Scientist: The target is an HxlR family transcriptional regulator from the Terrabacteria group.

Target sequence: MIAVTAPARTSAPARTSAPARTSVAARGGLPDCPVETTLLLIGNTWKVLILRELMHADLRFGQLKEAVGGISQKVLTAALRAMEEDGLVWRRAYAEVPPRVEYGLTDAGRSLDPVLESLRAWGEEYQRAARRSSAEESSDGWRLAAVDGAER

Starting minibinder: SISWDKAIALGVAHVVKQNMDSMSKESRRLLVRLIKSLMKMDGHDDDFFGSDDEDDDLNFDFDAFLRRFAQ

Computed backbone of the complex, before any changes:
């Protein structure tokens, strides 16, 4: 039985005031460099991890805290508030007992998926190429000579 | 293959290195902290990352980082 119609939108002003220093949109103007602006939106470890998890599903606070791992409630609250102020995350409070709050990505937040994927893909290929070069240099008993012999 | 955290850290390091001249010191410091934090979550808590001193972040050697952690 649903007994509570909470005016949940009176979210505590104290929670909204604590994380303002981490919001890019609240800083009175964006940097001139478009790359700098984009990286600042994900310029905190917790924001990167929160984005990754919310790409998969809308989550309640506790689910998100568990999925990110190693984050305190205080830090998660601050990061989510900053991301909400930057227009990346939405927050919905549902009137039930106990109240349920869910978080998800806005269209703008979801549009960072290609950016994160590009960073990931570059890092993966960079390491793969470096390991391939090291393996070619350190081959014991296997030689580039077989290829060199064909070209000699 | 490579962990997600490490792959992101390598990618961010590359982009910051390529765009350093266009970035403020504050932004570079924050992004170096991102790189270090991602690497710590991947289990890399070694001497390369130095202390928590804020000035060390501005002296971060991206080339050394990329060479060290690509392997």
């Amino acid at each position: 039985m649903i007994a509570v119609t909470a005016p949940a939108r009176t979210s505590a002003p104290a929670r909204t005031s604590a994380p303002a220093r981490t919001s890019v949109a609240a800083r009175g103007g964006l940097p001139d460099c478009p790359v700098e602006t984009t990286l600042l939106l994900i310029g905190n470890t917790w924001k990167v991890l929160i984005l990754r998890e919310l790409m998969h599903a809308d989550l309640r606070f506790g689910q998100l805290k568990e999925a990110v791992g190693g984050i305190s409630q205080k830090v998660l609250t601050a990061a989510l508030r900053a991301m909400e102020e930057d227009g990346l995350v939405w927050r919905r409070a549902y009137a039930e007992v106990p109240p349920r709050v869910e978080y998800g990505l806005t269209d703008a937040g979801r549009s960072l998926d290609p950016v994160l994927e590009s960073l990931r893909a570059w890092g993966e290929e960079y390491q793969r190429a470096a390991r391939r070069s090291s393996a070619e240099e350190s081959s014991d008993g296997w030689r580039l000579a077989a290829v060199d012999g064909a070209e000699r | 293959s490579i962990s997600w955290d490490k792959a992101i850290a390598l990618g961010v390091a590359h982009v910051v290195k390529q765009n350093m001249d266009s970035m403020s010191k504050e932004s570079r410091r924050l992004l170096v902290r991102l790189i270090k934090s991602l690497m710590k979550m991947d289990g890399h808590d070694d001497d390369f990352f130095g202390s928590d001193d804020e000035d060390d972040d501005l002296n971060f050697d991206f080339d050394a980082f990329l060479r060290r952690f690509a392997q």

Colleague: All the structures and binding effects here are computed predictions, with no laboratory measurement behind them.

Scientist: The first round changes Leu38 to Tyr, in the binder's second helix. What happens?

Colleague: It is predicted to weaken binding. Leucine only grazes target Thr45, while tyrosine rests against it. However, binder Leu34 loses its packing on that threonine, Asp5 its salt bridge to target Arg52, and Ile8 its contact with target Leu116. The ring may cost more elsewhere than it gains locally.

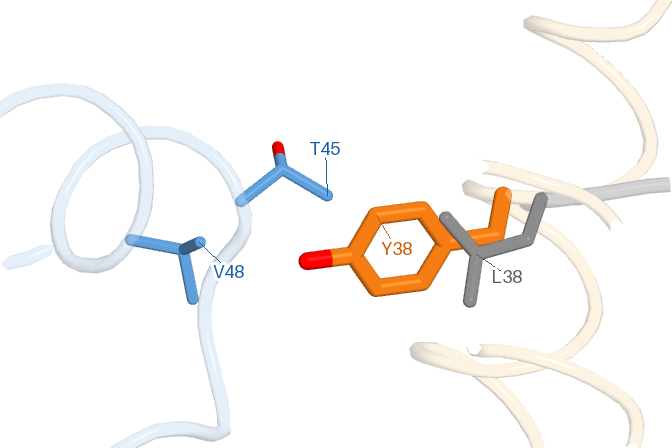
Leu38 to Tyr, with the old side chain gray, the new one orange, and target Thr45 and Val48 blue. Each close-up shows one of several predicted models, with close polar atoms joined by dashes; the description keeps to bonds found in a majority of the models.

Scientist: Back on the starting design, what about Leu10 to Phe in the first helix?

Colleague: That outperforms the start in silico and becomes the running best. Leucine lies against target Gly123, and phenylalanine also reaches Trp122 and Tyr126, though binder Val12 loosens from target Leu119. Glycine has no side chain, so it probably leaves room for a ring beside those aromatic neighbours.

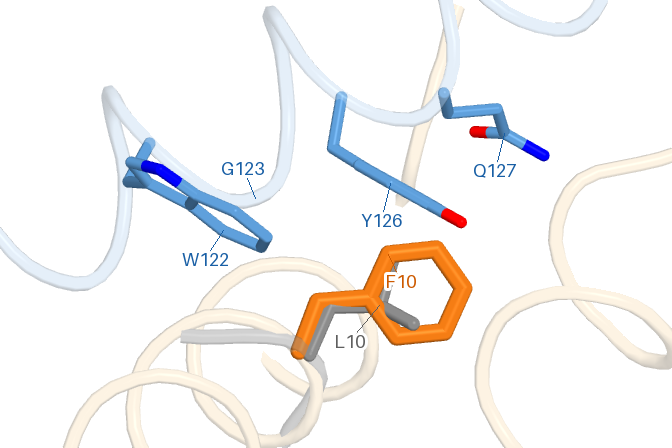
Leu10 to Phe, with target Trp122, Gly123, Tyr126 and Gln127.

Scientist: Keeping Phe10, how does Leu34 to Phe in the second helix fare?

Colleague: It is predicted to strengthen binding, so it is carried forward too. Leucine covers target Gly43, Asn44 and Thr45, where a loop meets a helix. The ring adds target Ile42 and Val48, and that hydrophobic contact plausibly outweighs the packing lost between binder Phe10 and target Trp122, and between binder Ser37 and target Thr45.

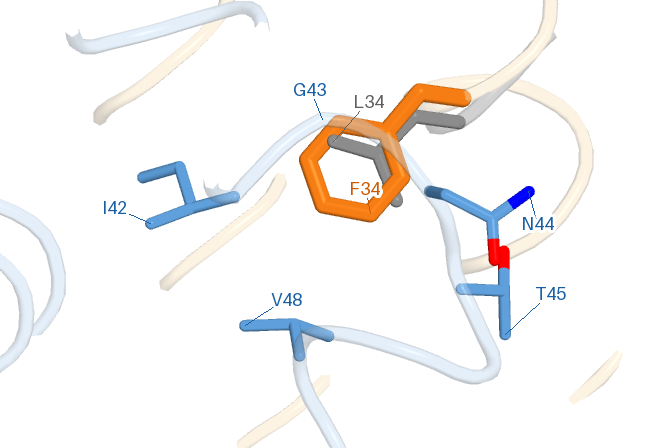
Leu34 to Phe, with target Ile42, Gly43, Asn44, Thr45 and Val48.

Scientist: And Phe10 to Asp together with Val12 to Ala, both in the first helix?

Colleague: The pair badly underperforms the running best in silico. Phe10 had covered target Gly123 and Tyr126, with Val12 skimming target Leu119, but now the binder cannot be placed reliably. A charge in place of the ring is a plausible cause, though the two mutations cannot be separated.

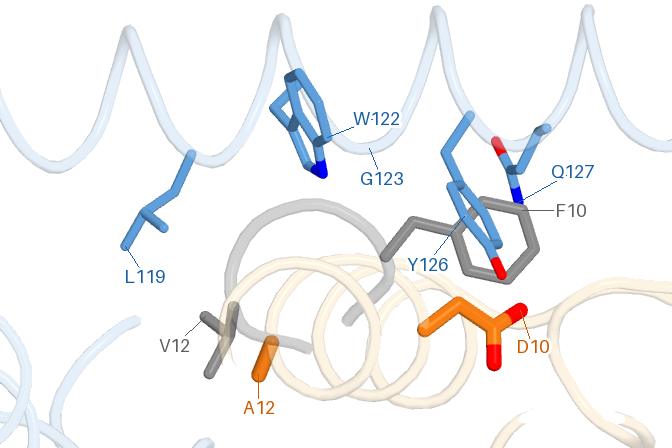
Phe10 to Asp and Val12 to Ala, with target Leu119, Trp122, Gly123 and Tyr126.

Scientist: What does Val16 to Leu do, further along that helix?

Colleague: Predicted binding is essentially unchanged, and valine stays. Either side chain only brushes target Leu39. A new contact between binder Met23 and target Val35 brings no evident benefit.

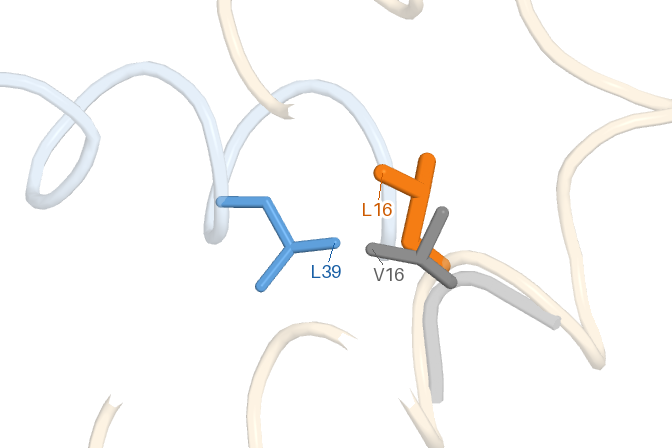
Val16 to Leu, with target Leu39.

Scientist: How about His14 to Thr in the first helix, combined with Phe34 to Ile?

Colleague: Together they are predicted to weaken binding greatly. His14 had leaned on target Trp122, and Phe34 on the patch from target Ile42 to Val48. The variant has no trustworthy bound arrangement. Shorter, branched side chains may fail to replace the flat rings, but either mutation could be responsible.

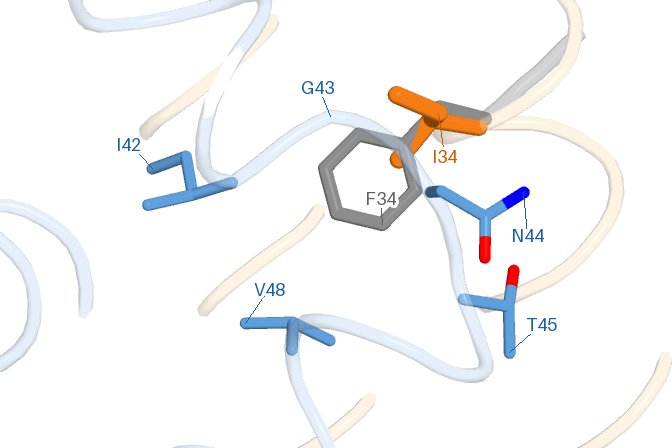
Phe34 to Ile, laid onto the earlier design's pose, with target Ile42, Gly43, Asn44, Thr45 and Val48.

Scientist: Suppose the second helix takes both Leu31 to Trp and Leu38 to Trp?

Colleague: That design underperforms by a wide margin in silico. Leu31 had nestled against target Leu39 and Leu40, while Leu38 hardly reached target Thr45. With the tryptophans, the binder's position becomes uncertain. Crowding is a reasonable guess, though there are no dependable new contacts to confirm it.

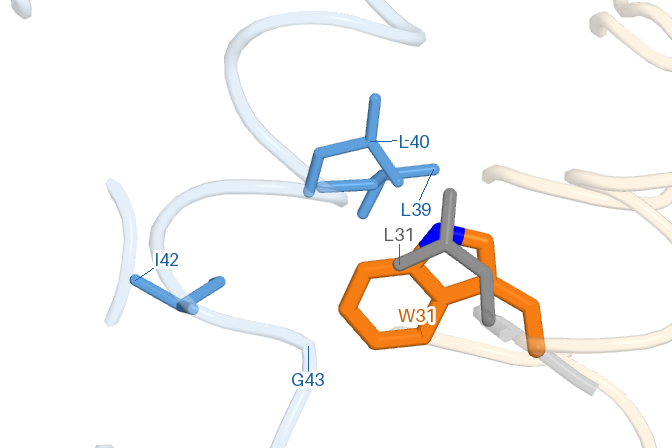
Leu31 to Trp, with target Leu39, Leu40, Ile42 and Gly43.

Scientist: This round pairs Ala7 to Ser, in the first helix, with Leu38 to Val. The result?

Colleague: Binding is predicted to weaken sharply. Serine keeps alanine's contacts with target Arg120 and Gly123, and valine meets target Thr45 more fully than leucine did. Elsewhere, binder Phe10 comes off target Tyr126, and the hydrogen bond to target Gln127 passes from binder Lys6 to the backbone of Ala70. A hydroxyl in a tight space might disturb the first helix, but its effect is not isolated.

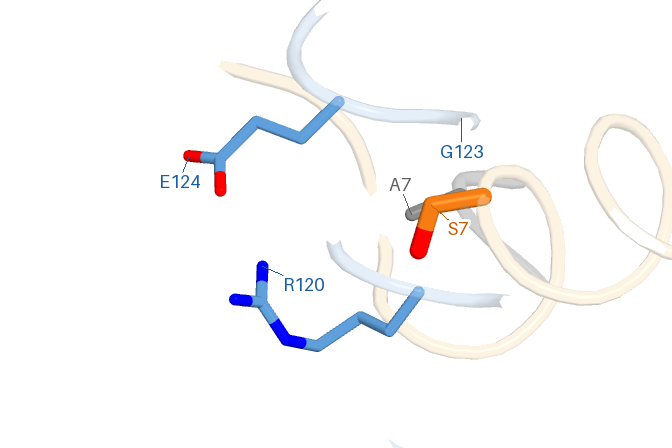
Ala7 to Ser, with target Arg120, Gly123 and Glu124.

Scientist: What about Ser37 to His, in the second helix?

Colleague: It underperforms in silico. Serine hydrogen-bonds to target Thr45, whereas histidine makes only glancing contact. The small hydroxyl seems to have a reach and geometry that the ring cannot reproduce.

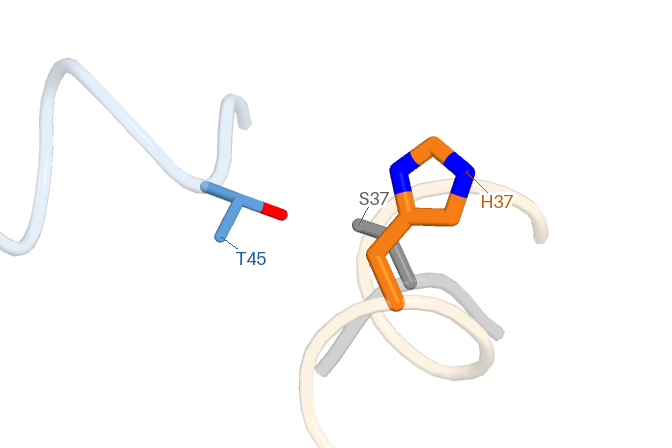
Ser37 to His, with target Thr45.

Scientist: And Ile2 to Asn, in the binder's opening loop?

Colleague: This mutation is predicted to weaken binding. Isoleucine lies against target Glu124 and Gln127, while asparagine finds no lasting partner. Hydrogen bonds to target Gln127 and Ser134 also go, as does binder Leu66's packing on target Trp122. Even polar side chains have carbon stems, which may be what suits isoleucine here.

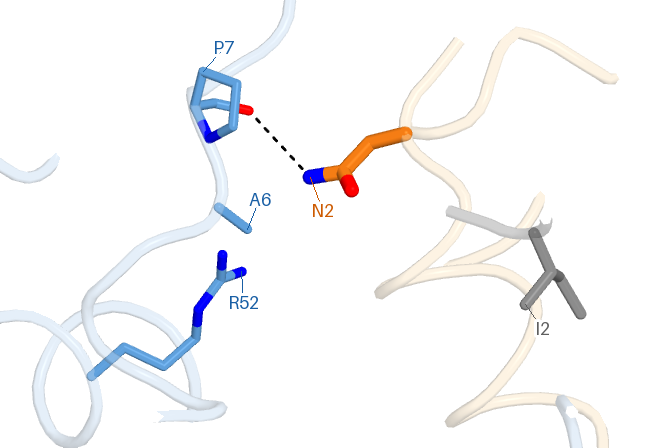
Ile2 to Asn, with the old binder laid onto the new pose and target Ala6, Pro7 and Arg52 drawn.

Scientist: What comes of Trp4 to Glu in the first helix, along with Leu38 to Ser?

Colleague: In silico, it underperforms severely. Glutamate keeps tryptophan's contacts with target Arg52 and Arg120 and forms a salt bridge to Arg52, but gives up Val48. Binder Ile8 also loses target Leu116 and Leu119, while position 38 still only grazes target Thr45. The salt bridge apparently cannot repay the lost hydrophobic packing, although the serine may share the blame.

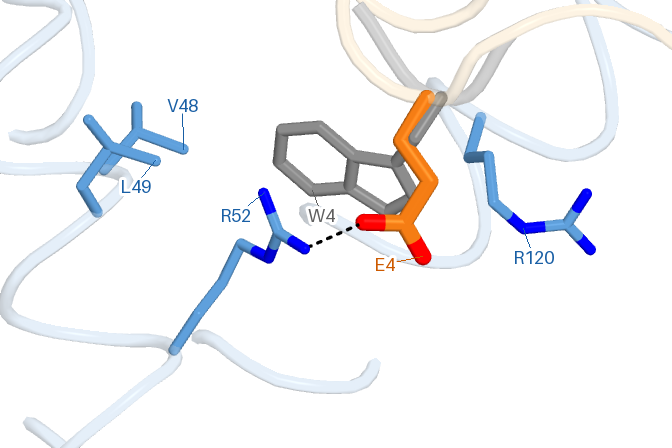
Trp4 to Glu, with target Val48, Leu49, Arg52 and Arg120.

Scientist: How about Ala7 to Gly with Met23 to Phe, in the loop after the first helix?

Colleague: The pair is predicted to strengthen binding, and both join the running best. Methionine rested on target Glu36 alone, while phenylalanine also reaches Cys33, Val35 and Leu39. Glycine has only faint contact where alanine met target Arg120 and Gly123, and binder Ile8 and Asn19 lose target Leu119 and Val35, respectively. The ring's wider nonpolar contact could explain the gain, but neither mutation appears alone.

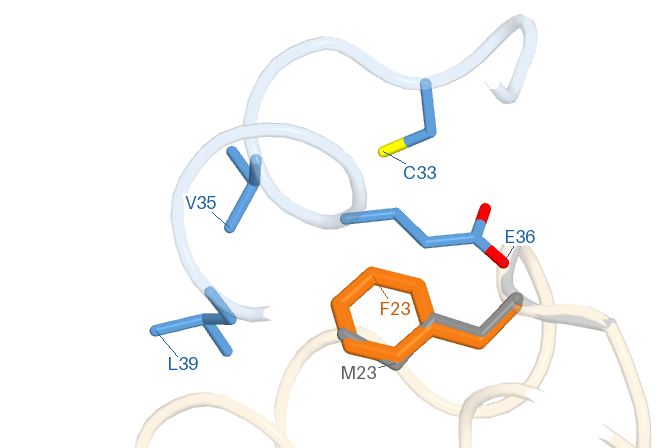
Met23 to Phe, with target Cys33, Val35, Glu36 and Leu39.

Scientist: On that design, what does Val16 to Met do?

Colleague: It comes out about level in silico and is not kept. Methionine skims target Leu39 just as valine does, although binder Asn19 regains target Val35. As with leucine, extra length seems to find little to hold.

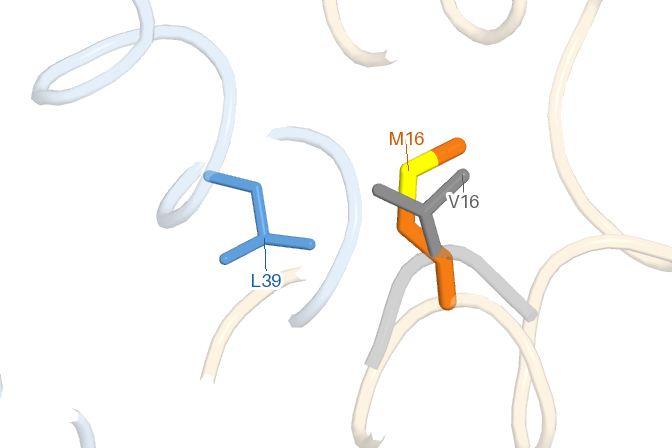
Val16 to Met, with target Leu39.

Scientist: And Ser22 to Lys, at the end of the first helix, plus Phe34 to Ile?

Colleague: They are predicted to weaken binding a great deal. Ser22 had lightly touched target Cys33 and Glu36, and Phe34 had covered the patch around target Gly43. Now no reliable placement emerges. Both variants carrying Ile34 behave this way, which casts suspicion on it, though each has another mutation.

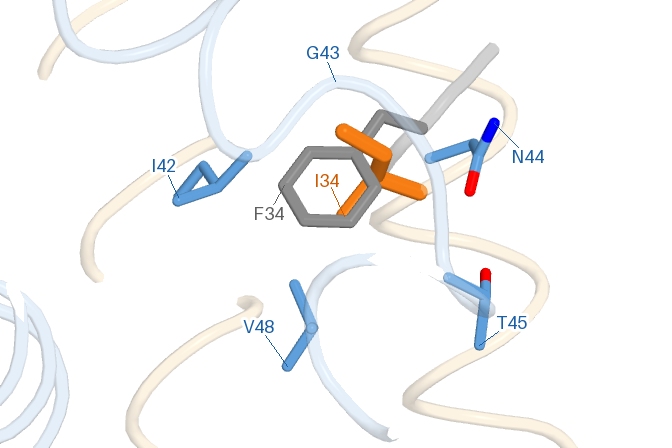
Phe34 to Ile, with target Ile42, Gly43, Asn44, Thr45 and Val48.

Scientist: What happens with Phe10 to Gln and, in the fourth helix, Leu66 to Lys?

Colleague: That combination underperforms heavily in silico. Glutamine keeps the ring's partners, target Gly123 and Tyr126, but lysine holds only Tyr126 where leucine also held Trp122. The binder shifts, its Ile2 leaves target Glu124 and Gln127, and its Lys6 loses the bond to Gln127. Taken together, polar replacements seem poorly suited to this aromatic patch.

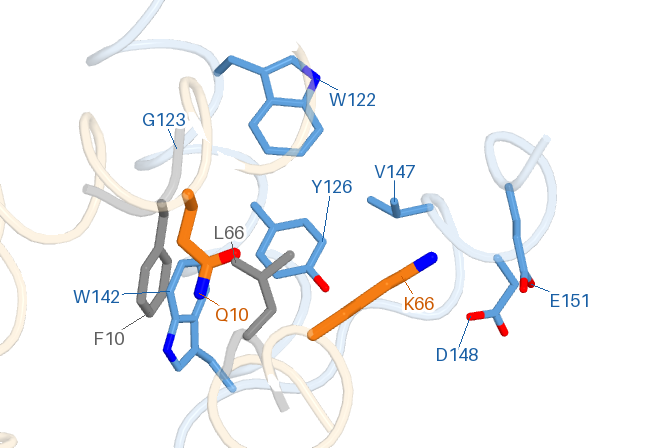
Phe10 to Gln and Leu66 to Lys, with target residues including Trp122, Gly123 and Tyr126.

Scientist: What about Leu66 to Ile by itself?

Colleague: It is predicted to weaken binding drastically. Like lysine, isoleucine keeps target Tyr126 and loses Trp122. Binder Phe10 moves from target Tyr126 to Gln127 and Lys6 loses its hydrogen bond, though Ile8 regains target Leu119. Leucine and isoleucine differ only in branching, so shape probably matters here as well as hydrophobicity.

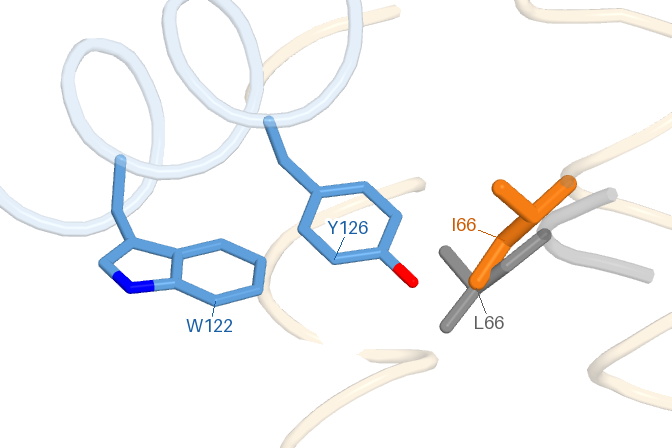
Leu66 to Ile, with target Trp122 and Tyr126.

Scientist: And Leu66 to Ile with Arg67 to Trp next door?

Colleague: This also greatly underperforms the running best in silico. Ile66 again misses target Trp122, with the same rearrangements. Arginine had brushed target Tyr126, tryptophan makes no stable contact, and binder Ala70 loses that tyrosine too. Ile66 alone is enough for a large drop, and the added ring does not rescue it.

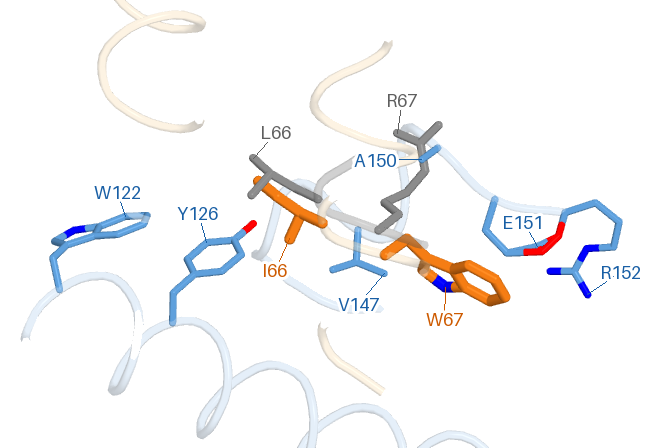
Leu66 to Ile and Arg67 to Trp, with target residues including Trp122 and Tyr126.

Scientist: How does Ser37 to Tyr fare?

Colleague: Binding is predicted to weaken steeply. Tyrosine lies against target Thr45 without serine's hydrogen bond, while binder Phe34 loses target Ile42 and Leu66 loses target Trp122. Along with the histidine result, this suggests the position suits a small hydrogen-bonding residue.

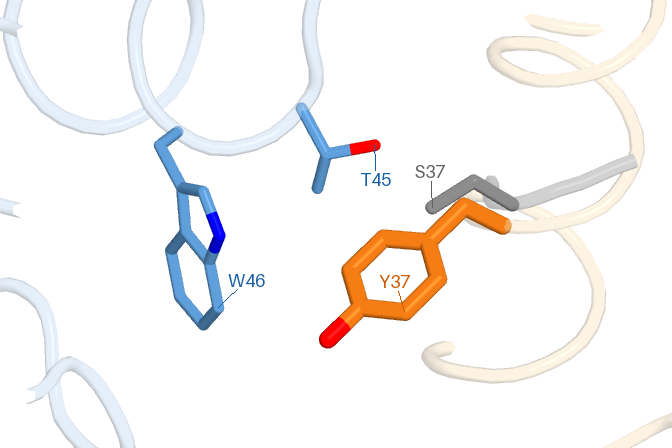
Ser37 to Tyr, with target Thr45 and Trp46.

Scientist: Which design is best overall?

Colleague: The one carrying Ala7 to Gly, Leu10 to Phe, Met23 to Phe and Leu34 to Phe. It far outperforms the start in silico, and its interface is predicted with confidence.

Final sequence: SISWDKGIAFGVAHVVKQNMDSFSKESRRLLVRFIKSLMKMDGHDDDFFGSDDEDDDLNFDFDAFLRRFAQ

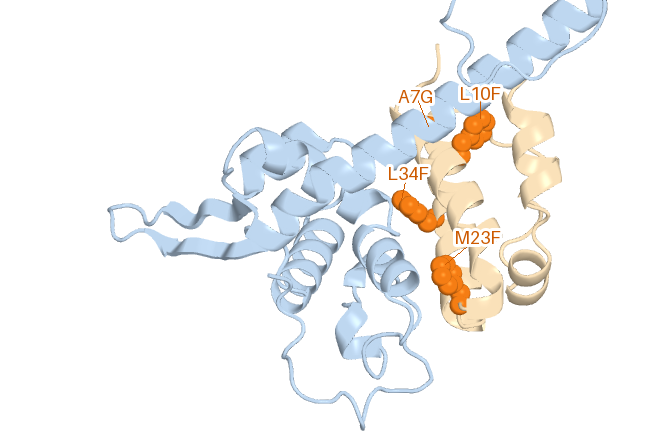
The whole final complex, with the target pale blue, the binder pale orange and side chains that differ from the start as orange spheres.

Scientist: So what does this target want from a binder?

Colleague: The predictions favor phenylalanine at binder position 10, against target Gly123 and Tyr126, and at 34, across the patch from target Ile42 to Val48. They also favor it at 23, by target Val35 and Leu39, though only shown alongside Gly7.

Around those rings, they favor keeping Leu66 on target Trp122 and Tyr126, Ile2 on target Glu124 and Gln127, and a small Ser37 bonded to target Thr45. Binder Trp4, His14 and Leu31 look worth keeping, on the evidence of paired mutations. Binder Ser24 and Ser27 hydrogen-bond to target Glu36 but are never varied.

The predictions argue against rings at binder position 37, tyrosine at 38 and isoleucine at 66. Less directly, they discourage isoleucine at 34 and charged or polar replacements at 4 and 10. Lengthening position 16 brings no predicted gain.